Client: Which surface of the target, a MoaD/ThiS family protein from Fusobacterium, does this nanobody cover?

Target: MKINVKYLTKVQKVLGKKKEEFEIEQETDIKSFIENYLLKKHRELKDVFFSNGSYNEEILIFLNDNQETIEGSAKLGEGDNLTFMVAISGG

Starting nanobody: EVQLVESGGGVVQPGGSLRLSCAASGFTSGYQAEYWYRQAAGIERELIASIDSNGRIKYVDSVKGRFTISRDNSENTMYLQMNSLRAEDTGLYYCARFTFSGSLWLPDDDGIGNYWGQGTLVTVSS

Predicted structure:
């Protein structure tokens, strides 16, 4: 399955890229995607996504323009658009 | 014209309470997430509470159980109820708003905005 990923604000700046495709073996939730695909490929995002051993509360996640949470039950499937950003990034 | 204006800061004794307000004007429809930050002297500004467009609320551990964020959409005003105040809560309190409109997936910029108030001072001292 192909997942289209877009990076905005600090996430884009740390990675140096705006968009990426991921191939996943099966439907997965957002937390598993972050941990098993995103952070595995892009270890430099670990300090963006985590603060003091927990997920960064300023991270915003959108699945097909709908806001989701890291701990939510939304599943990723073929052709989905997933956006990651850090809110209020100019602090 | 976009504005965020904090009010309700003041001097209070330890154990006391204050209610901060953040009046917003000039914002259009779309996604909006609202934040309270504070800054103590000599320290970087820190996020303390947030409420997103879907009403999801988050707090940092140091204020959980003592502070309550709320929103009155009819007045376009966000509040921070601060109870059981401590000396370490002293600082300048800012509201902030993160916005976007349109689709995040379109090739062009998505109308992302970051807005800050001027701050309201909270002093907790005996």
């Amino acid at each position: 399955m192909k997942i289209n990923v877009k990076y905005l604000t600090k996430v884009q700046k740390v990675l140096g890229k705006k968009k990426e495709e991921f191939e996943i073996e099966q439907e997965t939730d957002i937390k598993s995607f972050i941990e098993n695909y995103l952070l595995k490929k892009h270890r430099e995002l670990k300090d963006v996504f985590f603060s003091n051993g927990s997920y960064n509360e300023e991270i915003l996640i959108f699945l097909n323009d709908n806001q989701e949470t890291i701990e939510g039950s939304a599943k990723l499937g073929e052709g989905d658009n997933l956006t990651f950003m850090v809110a209020i990034s100019g602090g | 014209e976009v504005q965020l204006v904090e009010s309700g800061g003041g001097v209070v004794q330890p154990g006391g309470s204050l209610r901060l307000s953040c009046a917003a004007s000039g914002f259009t429809s779309g996604y909006q997430a609202e934040y309270w930050y504070r800054q103590a002297a000599g320290i970087e500004r820190e996020l303390i509470a947030s409420i997103d467009s879907n009403g999801r609320i988050k707090y940092v551990d140091s204020v959980k159980g003592r502070f309550t964020i709320s929103r009155d959409n009819s007045e376009n005003t966000m509040y921070l109820q601060m109870n059981s105040l401590r000396a370490e809560d002293t600082g300048l309190y800012y509201c902030a708003r993160f916005t976007f409109s349109g689709s995040l997936w379109l090739p062009d910029d998505d109308g992302i905005g970051n807005y800050w108030g001027q701050g309201t001072l909270v002093t907790v001292s005996s």

Consultant: It covers a hydrophobic patch formed by the target's strand residues L60, F62 and M85 and loop residues A87 and I88, bordered by polar K6, E58, D65 and Q67. All structures and outcomes here are computed predictions about the interface, not measurements. Numbering is sequential along each chain, and the reference is the best design so far.

Client: Binder S103, in CDR3, hydrogen-bonds to target D65, while P107 has no steady partner. Does S103->N with P107->D improve binding?

Consultant: No, predicted binding is worse. No reliable pose emerges, and neither substitution can be blamed alone.

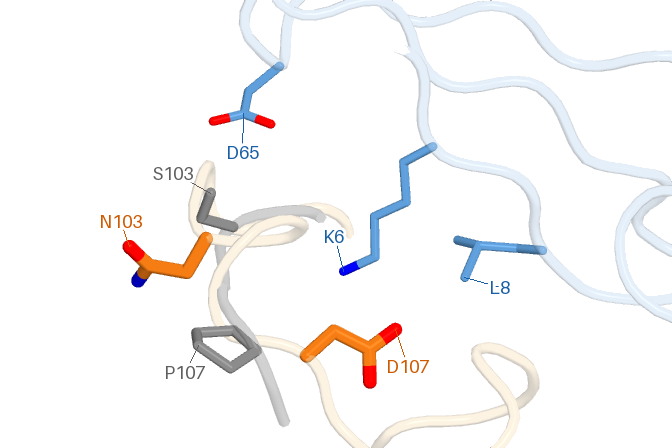
S103->N and P107->D near target K6, L8 and D65, with old side chains gray, new ones orange and target residues blue. Only one of the repeated predictions is pictured each time, with dashes for its possible hydrogen bonds; only those that persist from model to model count as bonds in the text.

Client: Binder L104 rests against target F62, T83 and M85, and its backbone hydrogen-bonds to K6 and D65. Is binding preserved with L104->P?

Consultant: No, it's predicted to fall, and the pose is uncertain. Proline lacks an amide hydrogen, which probably disrupts that backbone pairing.

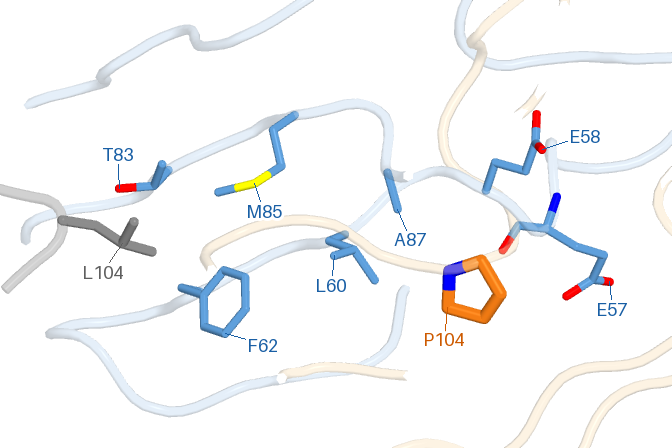
L104->P laid onto the reference pose, near target F62, T83 and M85.

Client: Binder N114, in CDR3, lies against target I88. Is N114->W predicted to improve on the reference?

Consultant: No, a step backward, without a dependable pose. Tryptophan may be too bulky beside that target loop.

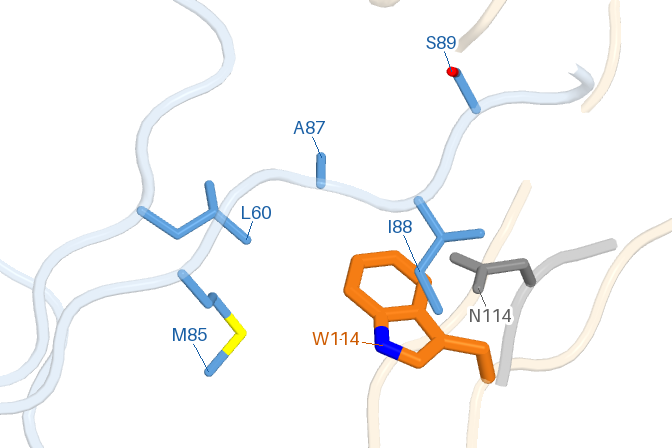
N114->W near target M85, A87 and I88.

Client: Binder N54, in CDR2, grazes target Q67. Is N54->Y an improvement?

Consultant: No, it's a predicted step backward. The nanobody's placement is unclear, so contacts don't explain why.

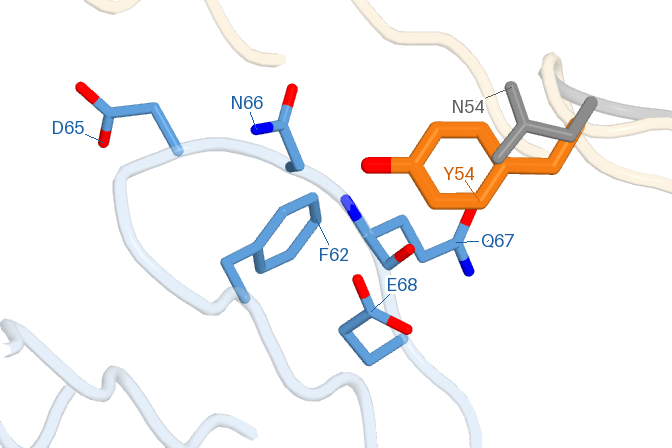
N54->Y laid onto the reference pose, near target D65 and Q67.

Client: Binder W105, in CDR3, covers target N4, V5, K6 and N81. Does W105->L with N54->L, beside target Q67, improve binding?

Consultant: No, it's roughly neutral in the predictions. Binder L54 meets target Q67, L105 has no steady partner, and the pose shifts. Binder Y31 and Y37 lose hydrogen bonds, while K58 gains a salt bridge to target E58 and binder F100 reaches target L8 and M85. These changes may cancel, and the reference stays.

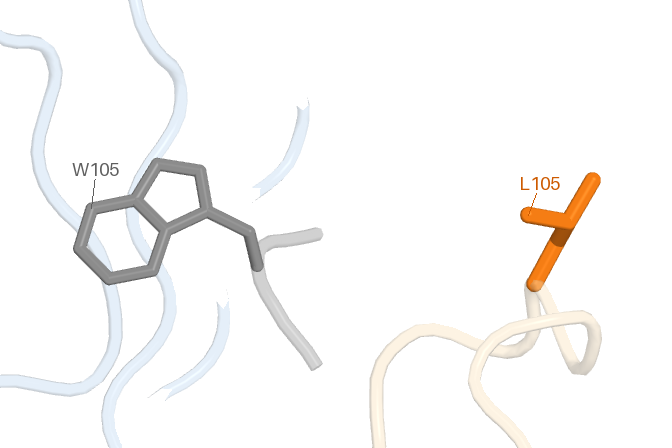
W105->L, with the old binder laid onto the new pose.

Client: Binder K58, in CDR2, touches target E57. Is binding preserved with K58->Q?

Consultant: No, modelled binding is reduced, with no settled pose. The positive charge may suit the target's acidic E57 and E58.

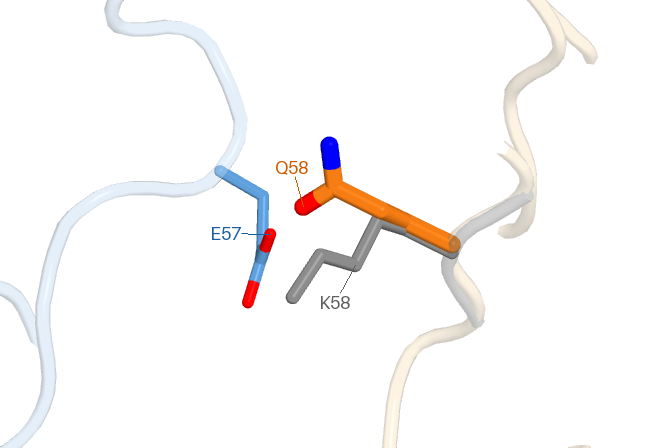
K58->Q laid onto the reference pose, near target E57.

Client: Binder F98, in CDR3, contacts target L60, M85 and I88, and binder S103 bonds to target D65. Is F98->P with S103->T predicted to beat the reference?

Consultant: No, it does worse, and its pose is unresolved. Removing an aromatic ring from the hydrophobic patch is a plausible cause, though this trial doesn't isolate it.

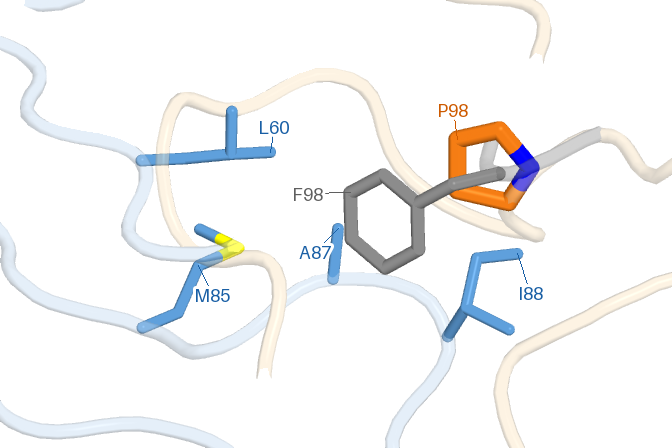
F98->P laid onto the reference pose, near target L60, M85 and I88.

Client: Is S103->D with N114->G, changing the binder's contacts with target D65 and I88, an improvement?

Consultant: No, it's a computed setback, without a trustworthy pose. Aspartate might repel target D65, or glycine might give up contact with I88.

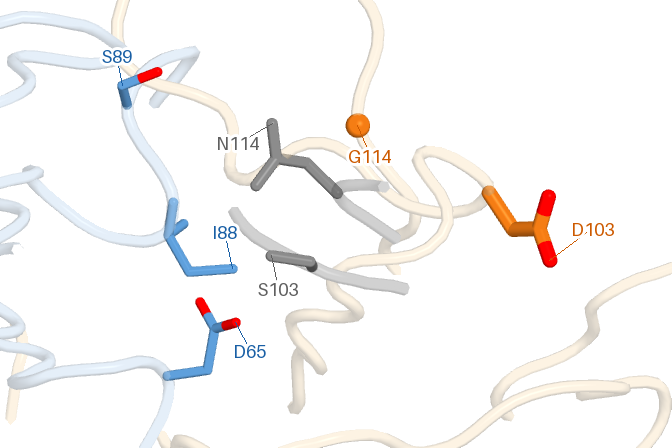
S103->D and N114->G laid onto the reference pose, near target D65, I88 and S89.

Client: Binder L104 sits on target F62, T83 and M85, while P107 lacks a steady contact. Does L104->I with P107->L improve binding?

Consultant: Yes, predicted binding improves greatly, and both enter the reference. I104 keeps leucine's contacts and also leans on target L8 and D65. The backbones of binder L107 and W105 now hydrogen-bond to target K6, W105's also to D65. Binder D109 bonds to target T9's backbone, though binder L47 leaves target E58. Replacing proline may free the loop to pair with the target strand, but the credit can't be divided.

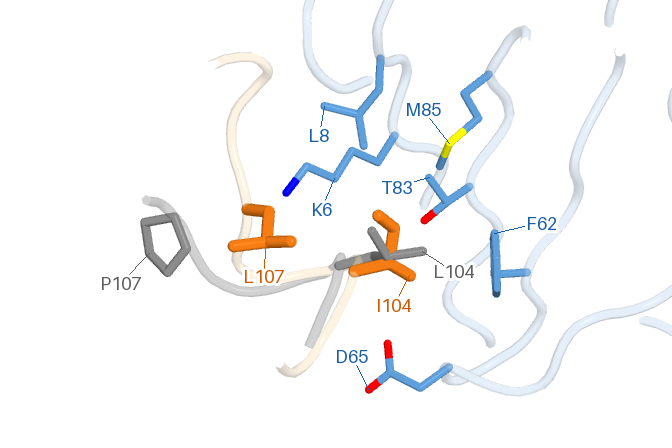
L104->I and P107->L near target K6, L8, F62 and D65.

Client: Binder R97, in CDR3, only brushes target I88. Is binding preserved with R97->F?

Consultant: Yes, essentially preserved in the predictions, so the reference stays. Phenylalanine makes equally marginal contact, which probably explains it.

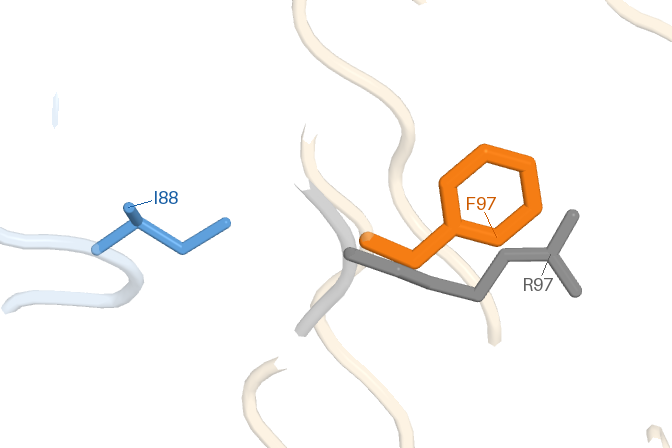
R97->F near target I88.

Client: Binder I104 nestles among target L8, F62, D65, T83 and M85. Is I104->K predicted to be an improvement?

Consultant: No, a large step backward. K104 holds no steady contact, the pose moves, and binder Y31, Y37 and D52 lose hydrogen bonds, despite new contacts elsewhere. A charge probably fits this largely hydrophobic site poorly.

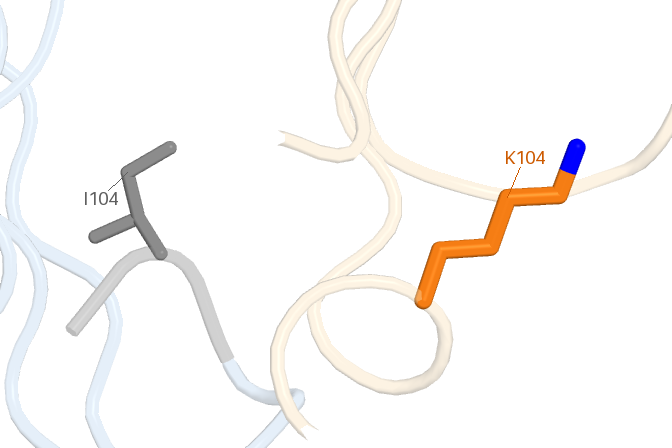
I104->K, with the old binder laid onto the new pose.

Client: Binder W105 now spans target N4, V5, K6, K19 and N81, besides its backbone bonds. Is W105->N an improvement over the reference?

Consultant: No, it's predicted to be far worse, with no clear placement. A small polar side chain probably can't replace the broad ring.

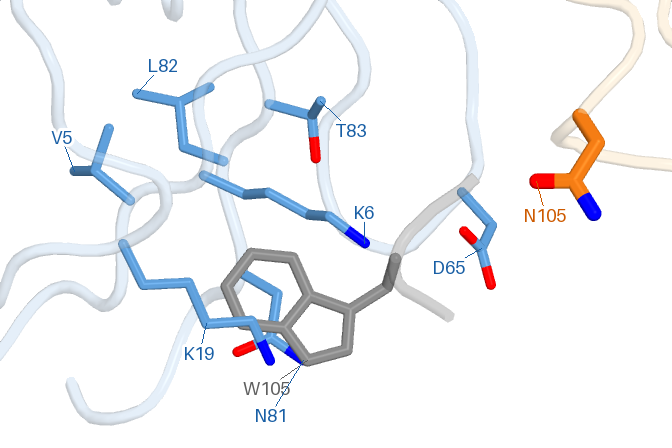
W105->N laid onto the reference pose, near target V5, K6, K19 and N81.

Client: Binder Y35, in CDR1, touches target I88, and binder D52, in CDR2, hydrogen-bonds to target Q67. Does Y35->K with D52->L improve binding?

Consultant: No, computed binding is much worse and the pose unreliable. Lysine puts charge by a hydrophobic residue, and leucine's side chain can't hydrogen-bond; either could be responsible.

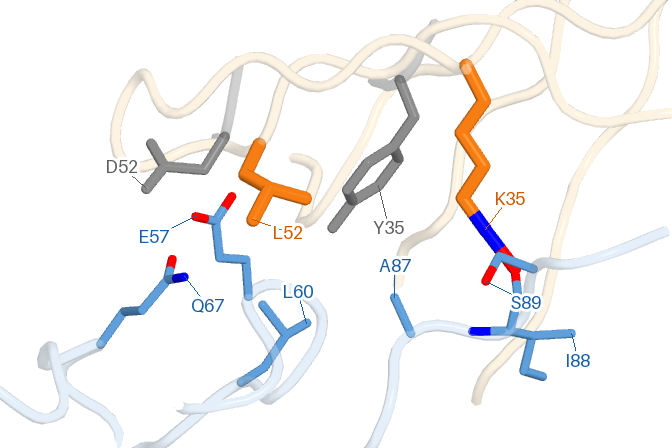
Y35->K and D52->L near target Q67, A87 and I88.

Client: Binder I104 reaches target L8, among others, and binder N114 now hydrogen-bonds to target I88's backbone. Is binding preserved with I104->L and N114->T?

Consultant: No, it's predicted to drop sharply. L104 keeps its backbone bonds but misses target L8, and T114 touches target I88 without the hydrogen bond. Binder A96 and F98 also lose target I88. Side-chain shape, the missing bond or both may matter.

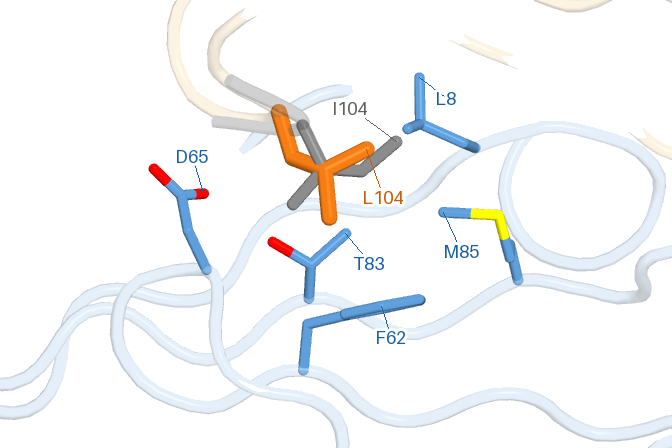
I104->L near target L8, F62, T83 and M85.

Client: Binder L107's backbone hydrogen-bonds to target K6. Is L107->D predicted to improve on the reference?

Consultant: No, a major setback, leaving no credible pose. Although target K6 is positive, aspartate may be poorly tolerated near hydrophobic target L8. Simply avoiding proline here appears insufficient.

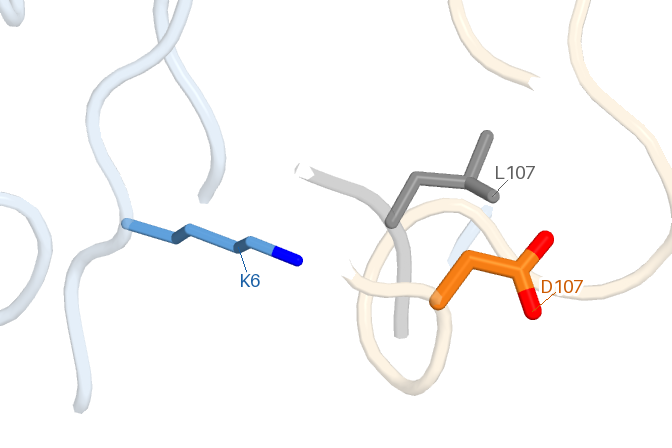
L107->D near target K6.

Client: Is W105->T, replacing the ring that lies over target V5, K6, K19 and N81, an improvement?

Consultant: No, expected binding is far weaker and the placement doubtful. Like asparagine, threonine may be too small and polar. Leucine was tolerated, but on the earlier reference and alongside another substitution.

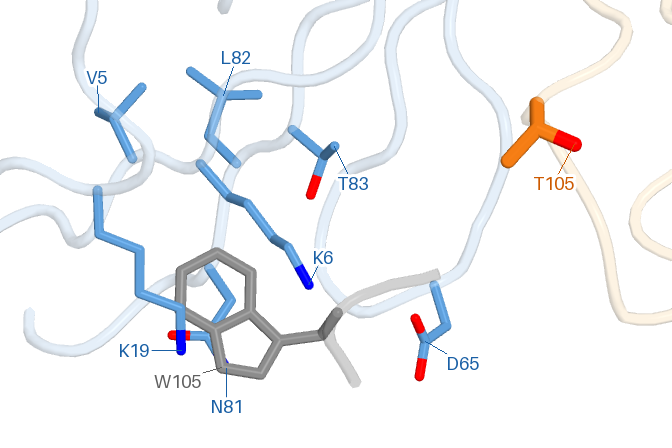
W105->T laid onto the reference pose, near target V5, K6, K19 and N81.

Client: Binder S103 still hydrogen-bonds to target D65. Does S103->P improve binding?

Consultant: Yes, predicted binding improves, making this the reference. P103 only skims target D65, and binder L107 gains contact with target L8. Binder I104 loses target L8 and M85, and W105 loses its backbone bond to target D65. These contacts don't readily explain the gain; proline may stiffen the loop in a suitable shape.

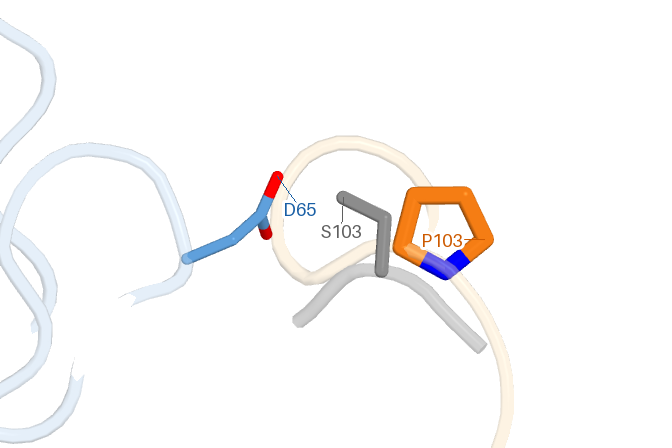
S103->P near target D65.

Client: Which design is best overall?

Consultant: The one carrying S103->P, L104->I and P107->L, predicted to bind far better than the start, with a confidently modelled interface.

Final nanobody: EVQLVESGGGVVQPGGSLRLSCAASGFTSGYQAEYWYRQAAGIERELIASIDSNGRIKYVDSVKGRFTISRDNSENTMYLQMNSLRAEDTGLYYCARFTFSGPIWLLDDDGIGNYWGQGTLVTVSS

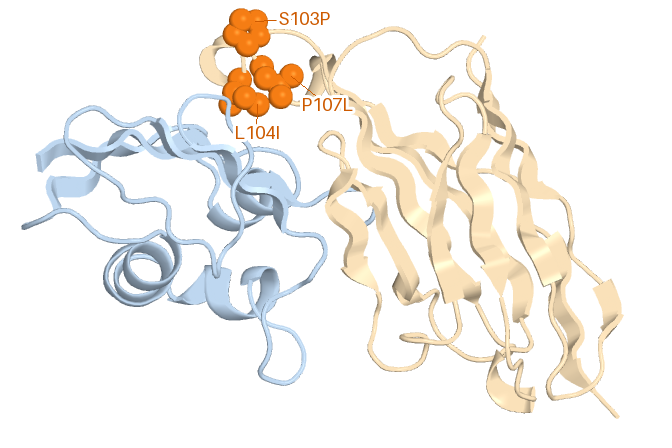
The final complex, with the target pale blue, the binder pale orange and side chains that differ from the start as orange spheres.

Client: What does this target want from a binder?

Consultant: The predictions favor aromatic cover for its hydrophobic patch: binder Y35, Y37, F98 and W116 around target I88, and binder Y31 and F100 on target F62. At the rim, they favor hydrogen bonds from binder Y31 and D52 to target Q67, binder Y37 to target E58, and binder D109 and N114 to the target's backbone.

In CDR3, they favor backbone pairing with target K6 and D65, with proline at 103, hydrophobic isoleucine and leucine at 104 and 107, and tryptophan at 105, although its ring has no steady contact in the final model.

They disfavor proline or lysine at binder position 104, small polar residues at 105, aspartate at 107, tryptophan at 114, tyrosine at 54 and glutamine at 58.